Interviewer: The binder covers a mostly helical surface of Vibrio flavodoxin, where nonpolar side chains lie among charged ones beside a loop.

The target sequence is: MNTKQLDCIDRKNRWLHDLVEVEFPTKESLEGRKLYFQRLEQLTYQEVDPDLLAKQELILSVDDIFRVDFHRLTVMYAILQSHHWVETREQELIVEYLSQIILTSDIDLYVGFKEGEPVGAAMICQDEETLLISDVITTNNLPLSQFVGDLIRKITSNKKLNKTVILES

The starting minibinder, our first baseline, is: GAELAARLLRLVFRMYGVSPRRMAEGERRMREAAADARTLEEASAAFEEVARGFLTPEEAEEGLELFQIFYKSFN

This is the structural model for those sequences.
Amino acid sequence: MNTKQLDCIDRKNRWLHDLVEVEFPTKESLEGRKLYFQRLEQLTYQEVDPDLLAKQELILSVDDIFRVDFHRLTVMYAILQSHHWVETREQELIVEYLSQIILTSDIDLYVGFKEGEPVGAAMICQDEETLLISDVITTNNLPLSQFVGDLIRKITSNKKLNKTVILES
Amino acid sequence: GAELAARLLRLVFRMYGVSPRRMAEGERRMREAAADARTLEEASAAFEEVARGFLTPEEAEEGLELFQIFYKSFN
Repeated sequence: MNTKQLDCIDRKNRWLHDLVEVEFPTKESLEGRKLYFQRLEQLTYQEVDPDLLAKQELILSVDDIFRVDFHRLTVMYAILQSHHWVETREQELIVEYLSQIILTSDIDLYVGFKEGEPVGAAMICQDEETLLISDVITTNNLPLSQFVGDLIRKITSNKKLNKTVILES
Repeated sequence: GAELAARLLRLVFRMYGVSPRRMAEGERRMREAAADARTLEEASAAFEEVARGFLTPEEAEEGLELFQIFYKSFN
């Protein structure tokens, strides 16, 4: 990865770290951040071909994938992400942490729905040269690479993407 | 239980910026209001009762929806 790709990753990770750098963080939100970053240490970053991913068979319509823009979708995003952990207490700590998300102009969250149920989520951090796809989770046996393909169709509106795409997984 | 319901109320109230001092009072009232709640409907009624003292009517209506999403997820 080049310097600009690393900067995008660092900016996303700093933003996540700073979610609970507030005047009175709860103990639970600080514990949730610790759990979140412990998992993050096990993940890797790979450059992917967005055209190959977007050519896959459609699993979710682009009309069923929503950019998070309101508290309700933030809650659904946090709950989906909590399913990376098995223990109920850990899930509660992750939700406590991720409920602190305040949306910014350069980090977008997405939630995908199937038959009215949230089944996938991801985070998009980008600049003029890099598009980083991270925090990818799916449920109900939805294949991860196909969800990412559907997400790319949503964010590009089927236009050619002139950015390097990095996937955290 | 009443402990879960109080924690879920706290999650919702934080999203609306309820101060830490008022949060402790909200949690206390929720533990009392939800002491015998066993269903989503009973827990929702407890949330509505407590939220009137802390949130605007618009915030309470939206917050109830968030509370129900959390409750279904963890109960």

How do they meet?

Designer: Mainly through binder helices 1 and 4. Every structure and outcome here is computed, and none is measured.

Interviewer: Is M15→Y/Y16→T in the binder likely to harm binding?

Designer: Yes, predicted binding is far worse. In helix 1, M15 rests against target H71, T74 and V75, with a backbone hydrogen bond to H71, which binder Y16 also touches. The mutant has no reliable placement, and the blame cannot be divided between the swaps.

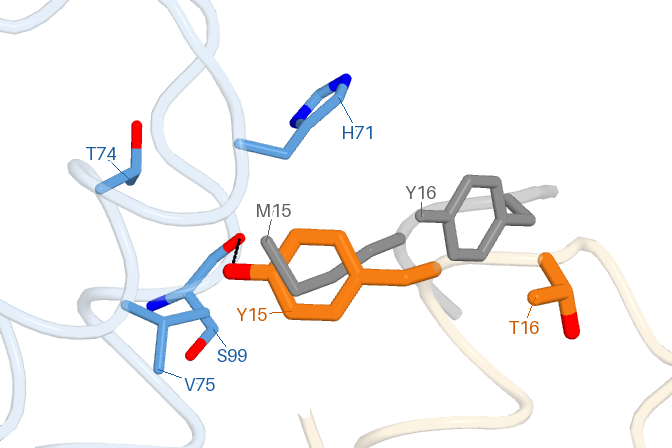
M15→Y/Y16→T, with old side chains gray, new ones orange, and target H71, T74, V75 and S99 blue. These views use one predicted model apiece and draw its polar contacts as dashes; the text follows the consensus of the predictions, so the two can differ.

Interviewer: Describe the change in predicted affinity from E62→I.

Designer: It falls. Binder E62, in helix 4, only grazes target H71, and the mutant's position is uncertain, so the contacts leave this loss unexplained.

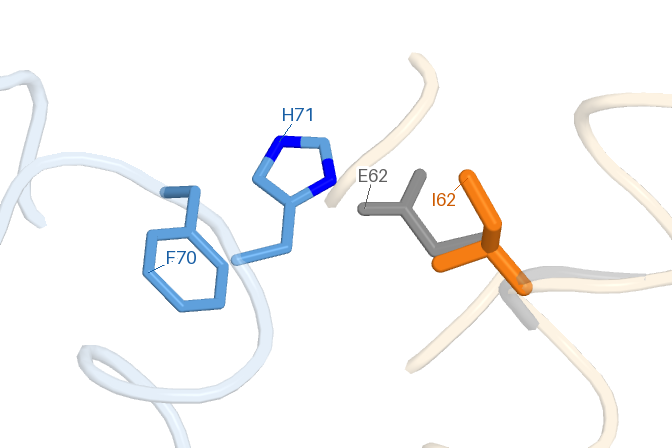
E62→I beside target F70 and H71.

Interviewer: Does A45→R/E59→Q make a better or a worse binder?

Designer: Neither; it is predicted to stay comparable. These positions in helices 3 and 4 have no lasting target contact before or after. Binder R14 loses a hydrogen bond to target Q100 at no evident cost. The baseline stays.

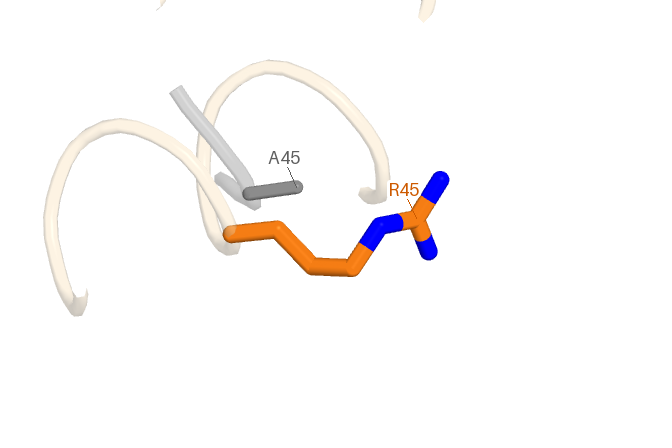
A45→R, with no target residue close enough to draw.

Interviewer: What happens to binding with E62→L/E65→Y?

Designer: Predicted binding drops sharply. Binder E65, in helix 4, forms a salt bridge with target R72, whereas the mutant cannot be placed with confidence. Removing two acids near that positive charge may be the cause.

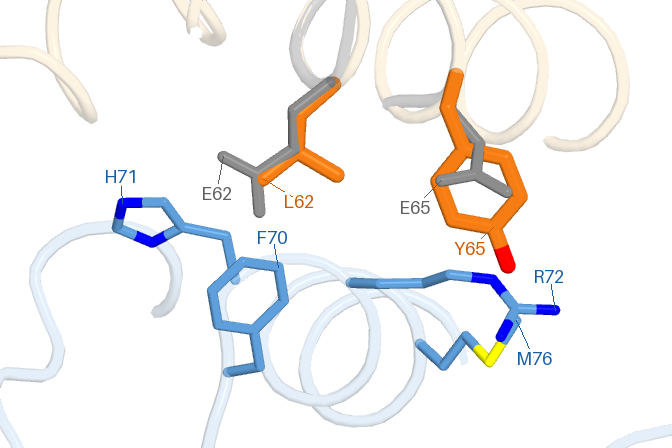
E62→L/E65→Y laid onto the baseline pose, with target F70, H71, R72 and M76.

Interviewer: Is E65→W/F74→V likely to be harmful?

Designer: Yes, severely so in the prediction, which finds no dependable arrangement. Tryptophan cannot keep the salt bridge to target R72, and valine has less reach than the helix 4 phenylalanine lying against target Q91, E92 and V95. Either could matter.

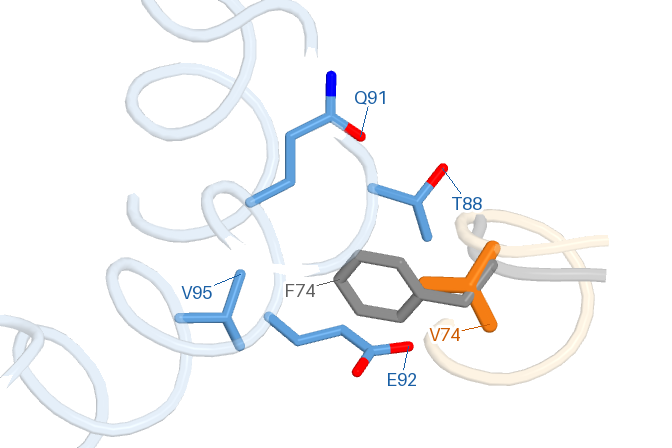
F74→V laid onto the baseline pose, with target T88, Q91, E92 and V95.

Interviewer: How does predicted affinity change with M15→S?

Designer: It falls steeply, and no clear binding position emerges. This swap isolates binder M15. Small, polar serine probably cannot fill the space that methionine occupies against target H71, T74 and V75.

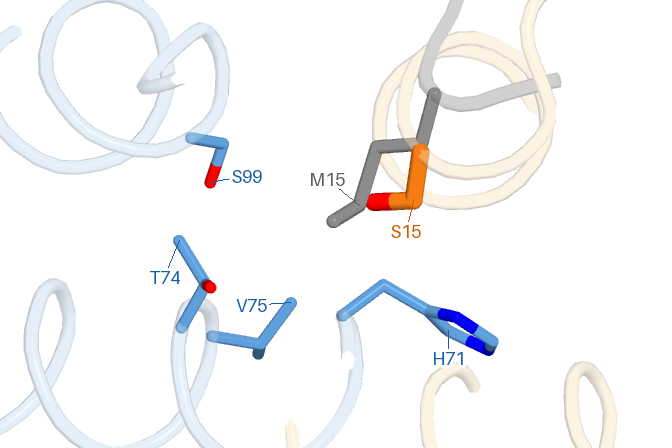
M15→S beside target H71, T74, V75 and S99.

Interviewer: Is the binder better or worse with L55→M/E65→D?

Designer: Better, by prediction, and this becomes the baseline. Loop position 55 stays off the target, while the shorter aspartate keeps the bridge to target R72. Binder L11 gains contact with target S99, and binder R10 replaces R14 against target T26, as R14 hydrogen-bonds to the backbone of target F24. The binder may settle differently, but neither swap earns sole credit.

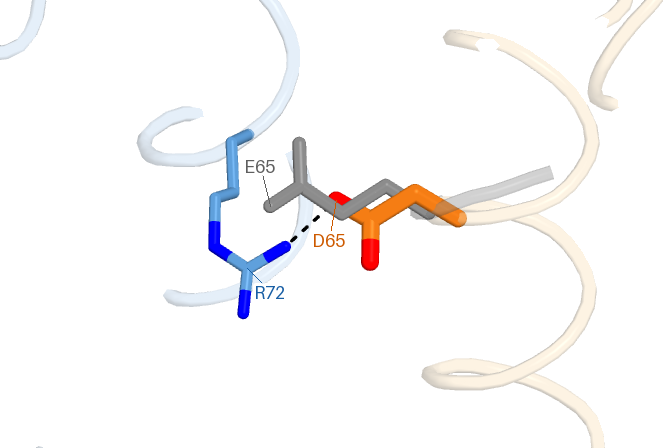
E65→D beside target R72.

Interviewer: Suppose I introduce L11→I. What happens to binding?

Designer: Predicted binding increases greatly, and the swap joins the baseline. In helix 1, leucine touches target E96 and S99; isoleucine keeps only E96, while binder M15 picks up S99. Branching nearer the backbone may let these neighbours fit better, though so small a contact change hardly explains the size of the gain.

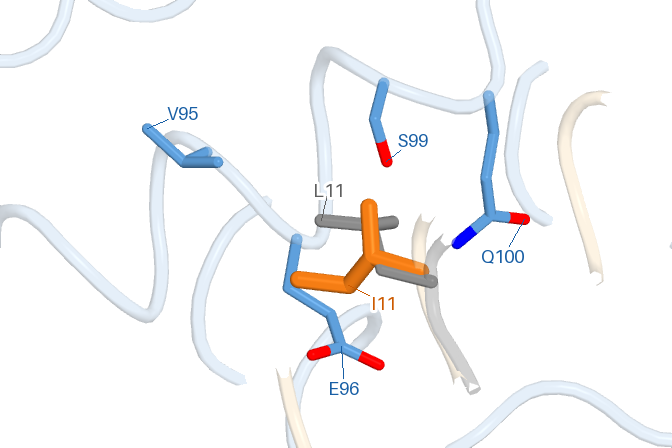
L11→I beside target V95, E96, S99 and Q100.

Interviewer: Is A5→P/F70→L likely to hurt?

Designer: No, it is predicted to help, and both swaps carry forward. Position 5 in helix 1 remains off the interface. In helix 4, leucine keeps phenylalanine's contacts with target V75 and I79 but gives up V95. Binder R14 trades its hydrogen bond to target Q100 for a salt bridge with E96. A smaller side chain may seat better, although proline's share is unknown.

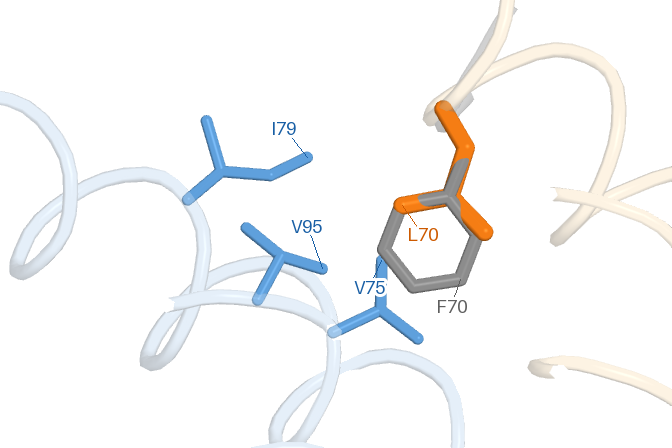
Binder F70→L beside target V75, I79 and V95.

Interviewer: Describe the effect of R38→T/I69→L on predicted affinity.

Designer: It holds steady, so the baseline is unchanged. Loop position 38 does not engage the target either way. In helix 4, I69 touches target R72, and leucine adds V75 and M76, so extra contacts need not bring a gain.

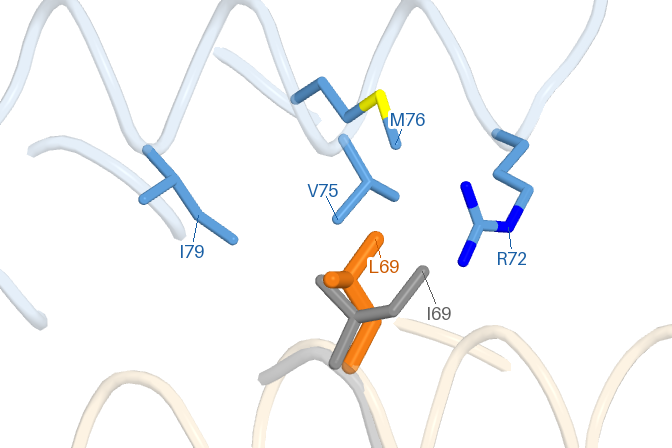
I69→L beside target R72, V75, M76 and I79.

Interviewer: Would D65→Y/L70→Y give a better or a worse binder?

Designer: A much worse one, as modelled. Binder Y65 still touches target R72 but cannot pair with its charge, and binder E62 takes up that bridge. Binder Y70 adds contact with target V95 and a hydrogen bond to S99. These additions apparently fail to offset the lost aspartate, the extra bulk, or both.

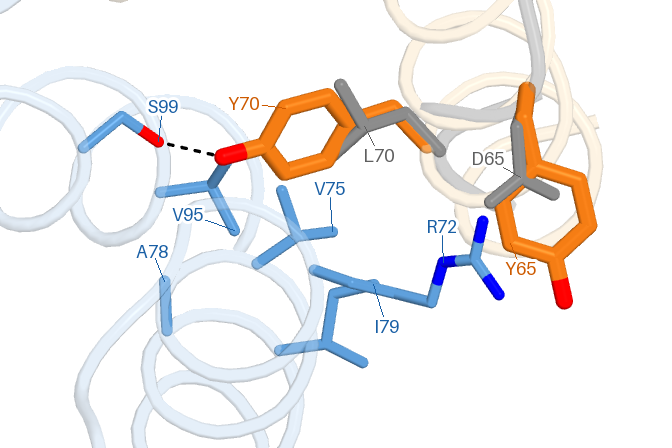
D65→Y/L70→Y beside target R72, V75, I79, V95 and S99.

Interviewer: What does R10→Q/I11→V do to binding?

Designer: Predicted binding decreases. Binder R10, in helix 1, bridges to target E28 and E96, while neutral glutamine holds neither. Valine retains isoleucine's contact with target E96. Lost charge pairing is a plausible cause, though the smaller valine may contribute.

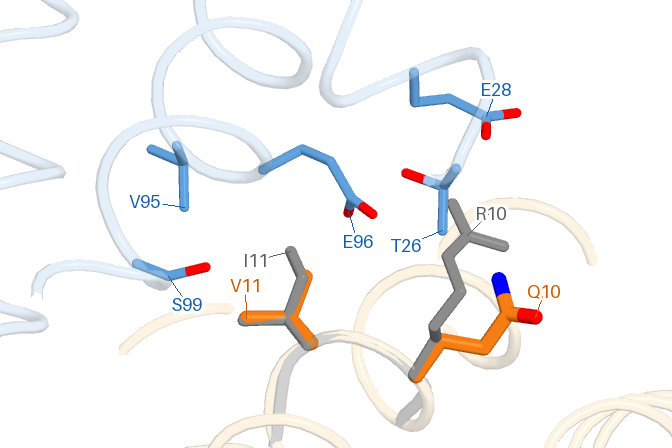
R10→Q/I11→V beside target T26, E28, V95, E96 and S99.

Interviewer: Is M23→I likely to damage binding?

Designer: No, it is predicted to be neutral. Neither side chain at this helix 2 position makes sustained contact with the target, and the baseline keeps methionine.

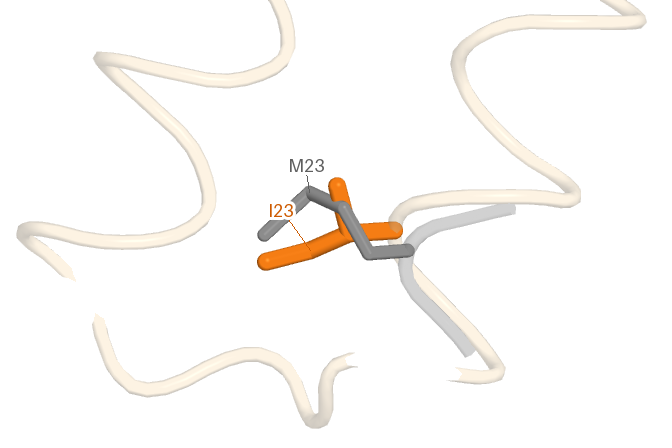
M23→I, with no target residue near enough to show.

Interviewer: How does predicted affinity respond to I11→Q/R14→N?

Designer: It falls a long way. Glutamine still touches target E96 and adds a hydrogen bond to it. Also in helix 1, asparagine hydrogen-bonds to target Q100 but lacks arginine's bridge to E96. The new bonds seem a poor exchange for a nonpolar side chain and a positive charge together.

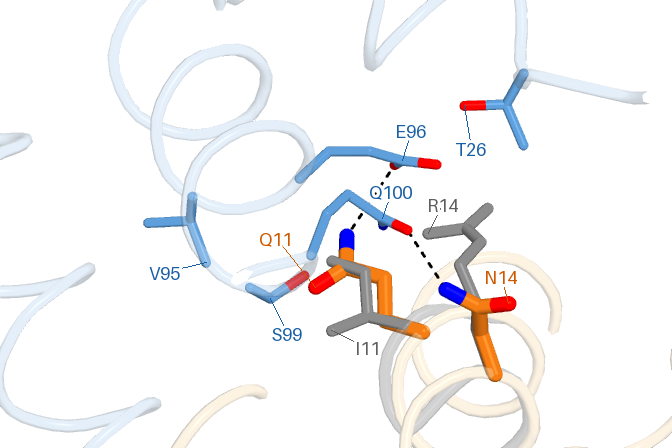
I11→Q/R14→N beside target T26, E96, S99 and Q100.

Interviewer: Does R38→T/L40→P leave the binder better or worse?

Designer: Neither; predicted binding is comparable, and the baseline stands. Both positions, in a loop and helix 3, stay clear of the target. Proline often disrupts helices, but may be tolerated this near the start of one.

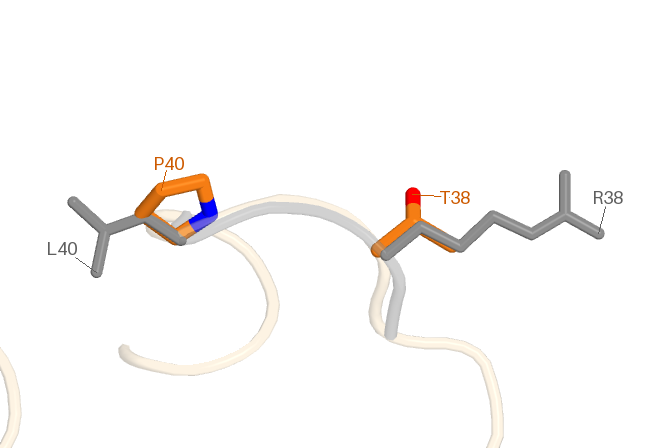
R38→T/L40→P, with no target residue within drawing range.

Interviewer: If I introduce I11→L/M15→F, what happens?

Designer: Predicted binding decreases greatly. Leucine spreads from target E96 onto V95 and S99, and phenylalanine keeps methionine's contacts while adding S99. However, binder R14 loses its bridge to target E96, and binder L66 leaves target V75. The ring may shift the helices, but this mutant also undoes the favorable L11→I.

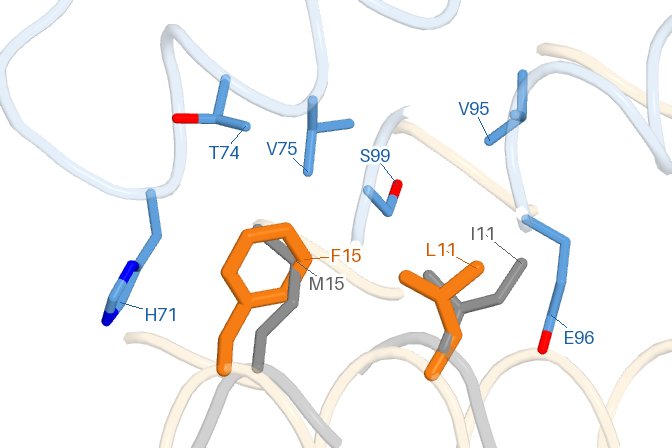
I11→L/M15→F beside target H71, T74, V75, V95, E96 and S99.

Interviewer: Is P20→L/L70→F likely to harm binding?

Designer: Yes, the predicted loss is large. In helix 2, leucine touches target F24 as proline does. Binder F70 regains target V95, while binder R14 exchanges its bridge to target E96 for a hydrogen bond to Q100. That reverses the shift seen with A5→P/F70→L, suggesting that bulk at 70 affects helix 1, though position 20 may share the blame.

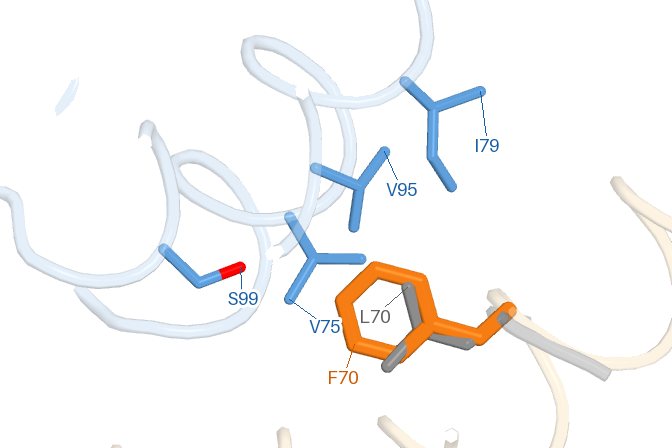
Binder L70→F beside target V75, I79, V95 and S99.

Interviewer: Which design ranks highest overall?

Designer: The one carrying A5→P/L11→I/L55→M/E65→D/F70→L. It is predicted to bind far better than the start, with a confidently modelled interface.

Its sequence is: GAELPARLLRIVFRMYGVSPRRMAEGERRMREAAADARTLEEASAAFEEVARGFMTPEEAEEGLDLFQILYKSFN

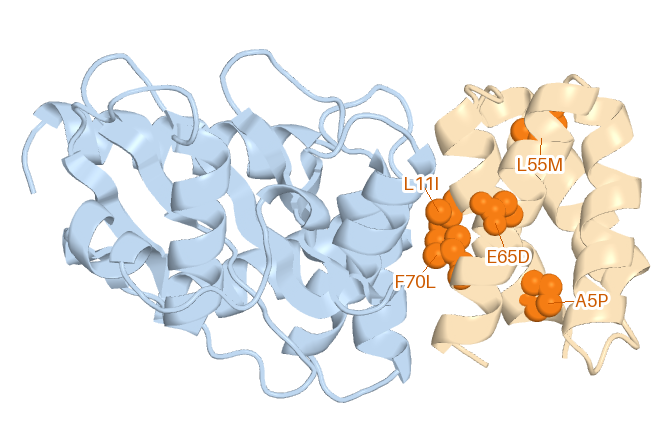
The final complex, with the target pale blue, the binder pale orange and side chains that differ from the start as orange spheres.

Interviewer: What does this target want from a binder?

Designer: The predictions favor a closely fitted nonpolar centre flanked by charge pairs. On binder helix 1, that means methionine at 15 against target H71, T74 and V75, and isoleucine rather than leucine at 11 against target E96. Single swaps support both choices. Binder arginines at 10 and 14 meet the acidic patch of target E28 and E96, while R7, never varied, pairs with target E92.

On helix 4, they favor keeping glutamate at 62. Paired swaps also point to an acid at 65, perhaps best aspartate, for target R72, leucine at 70 for target V75 and I79, and phenylalanine at 74 for target Q91, E92 and V95.

They argue against a small polar residue at 15 and, less directly, against aromatic rings at 15, 65 or 70 and neutral replacements for the paired charges. Mutants confined to positions off the interface change little, and added contacts are no guarantee of better predicted binding.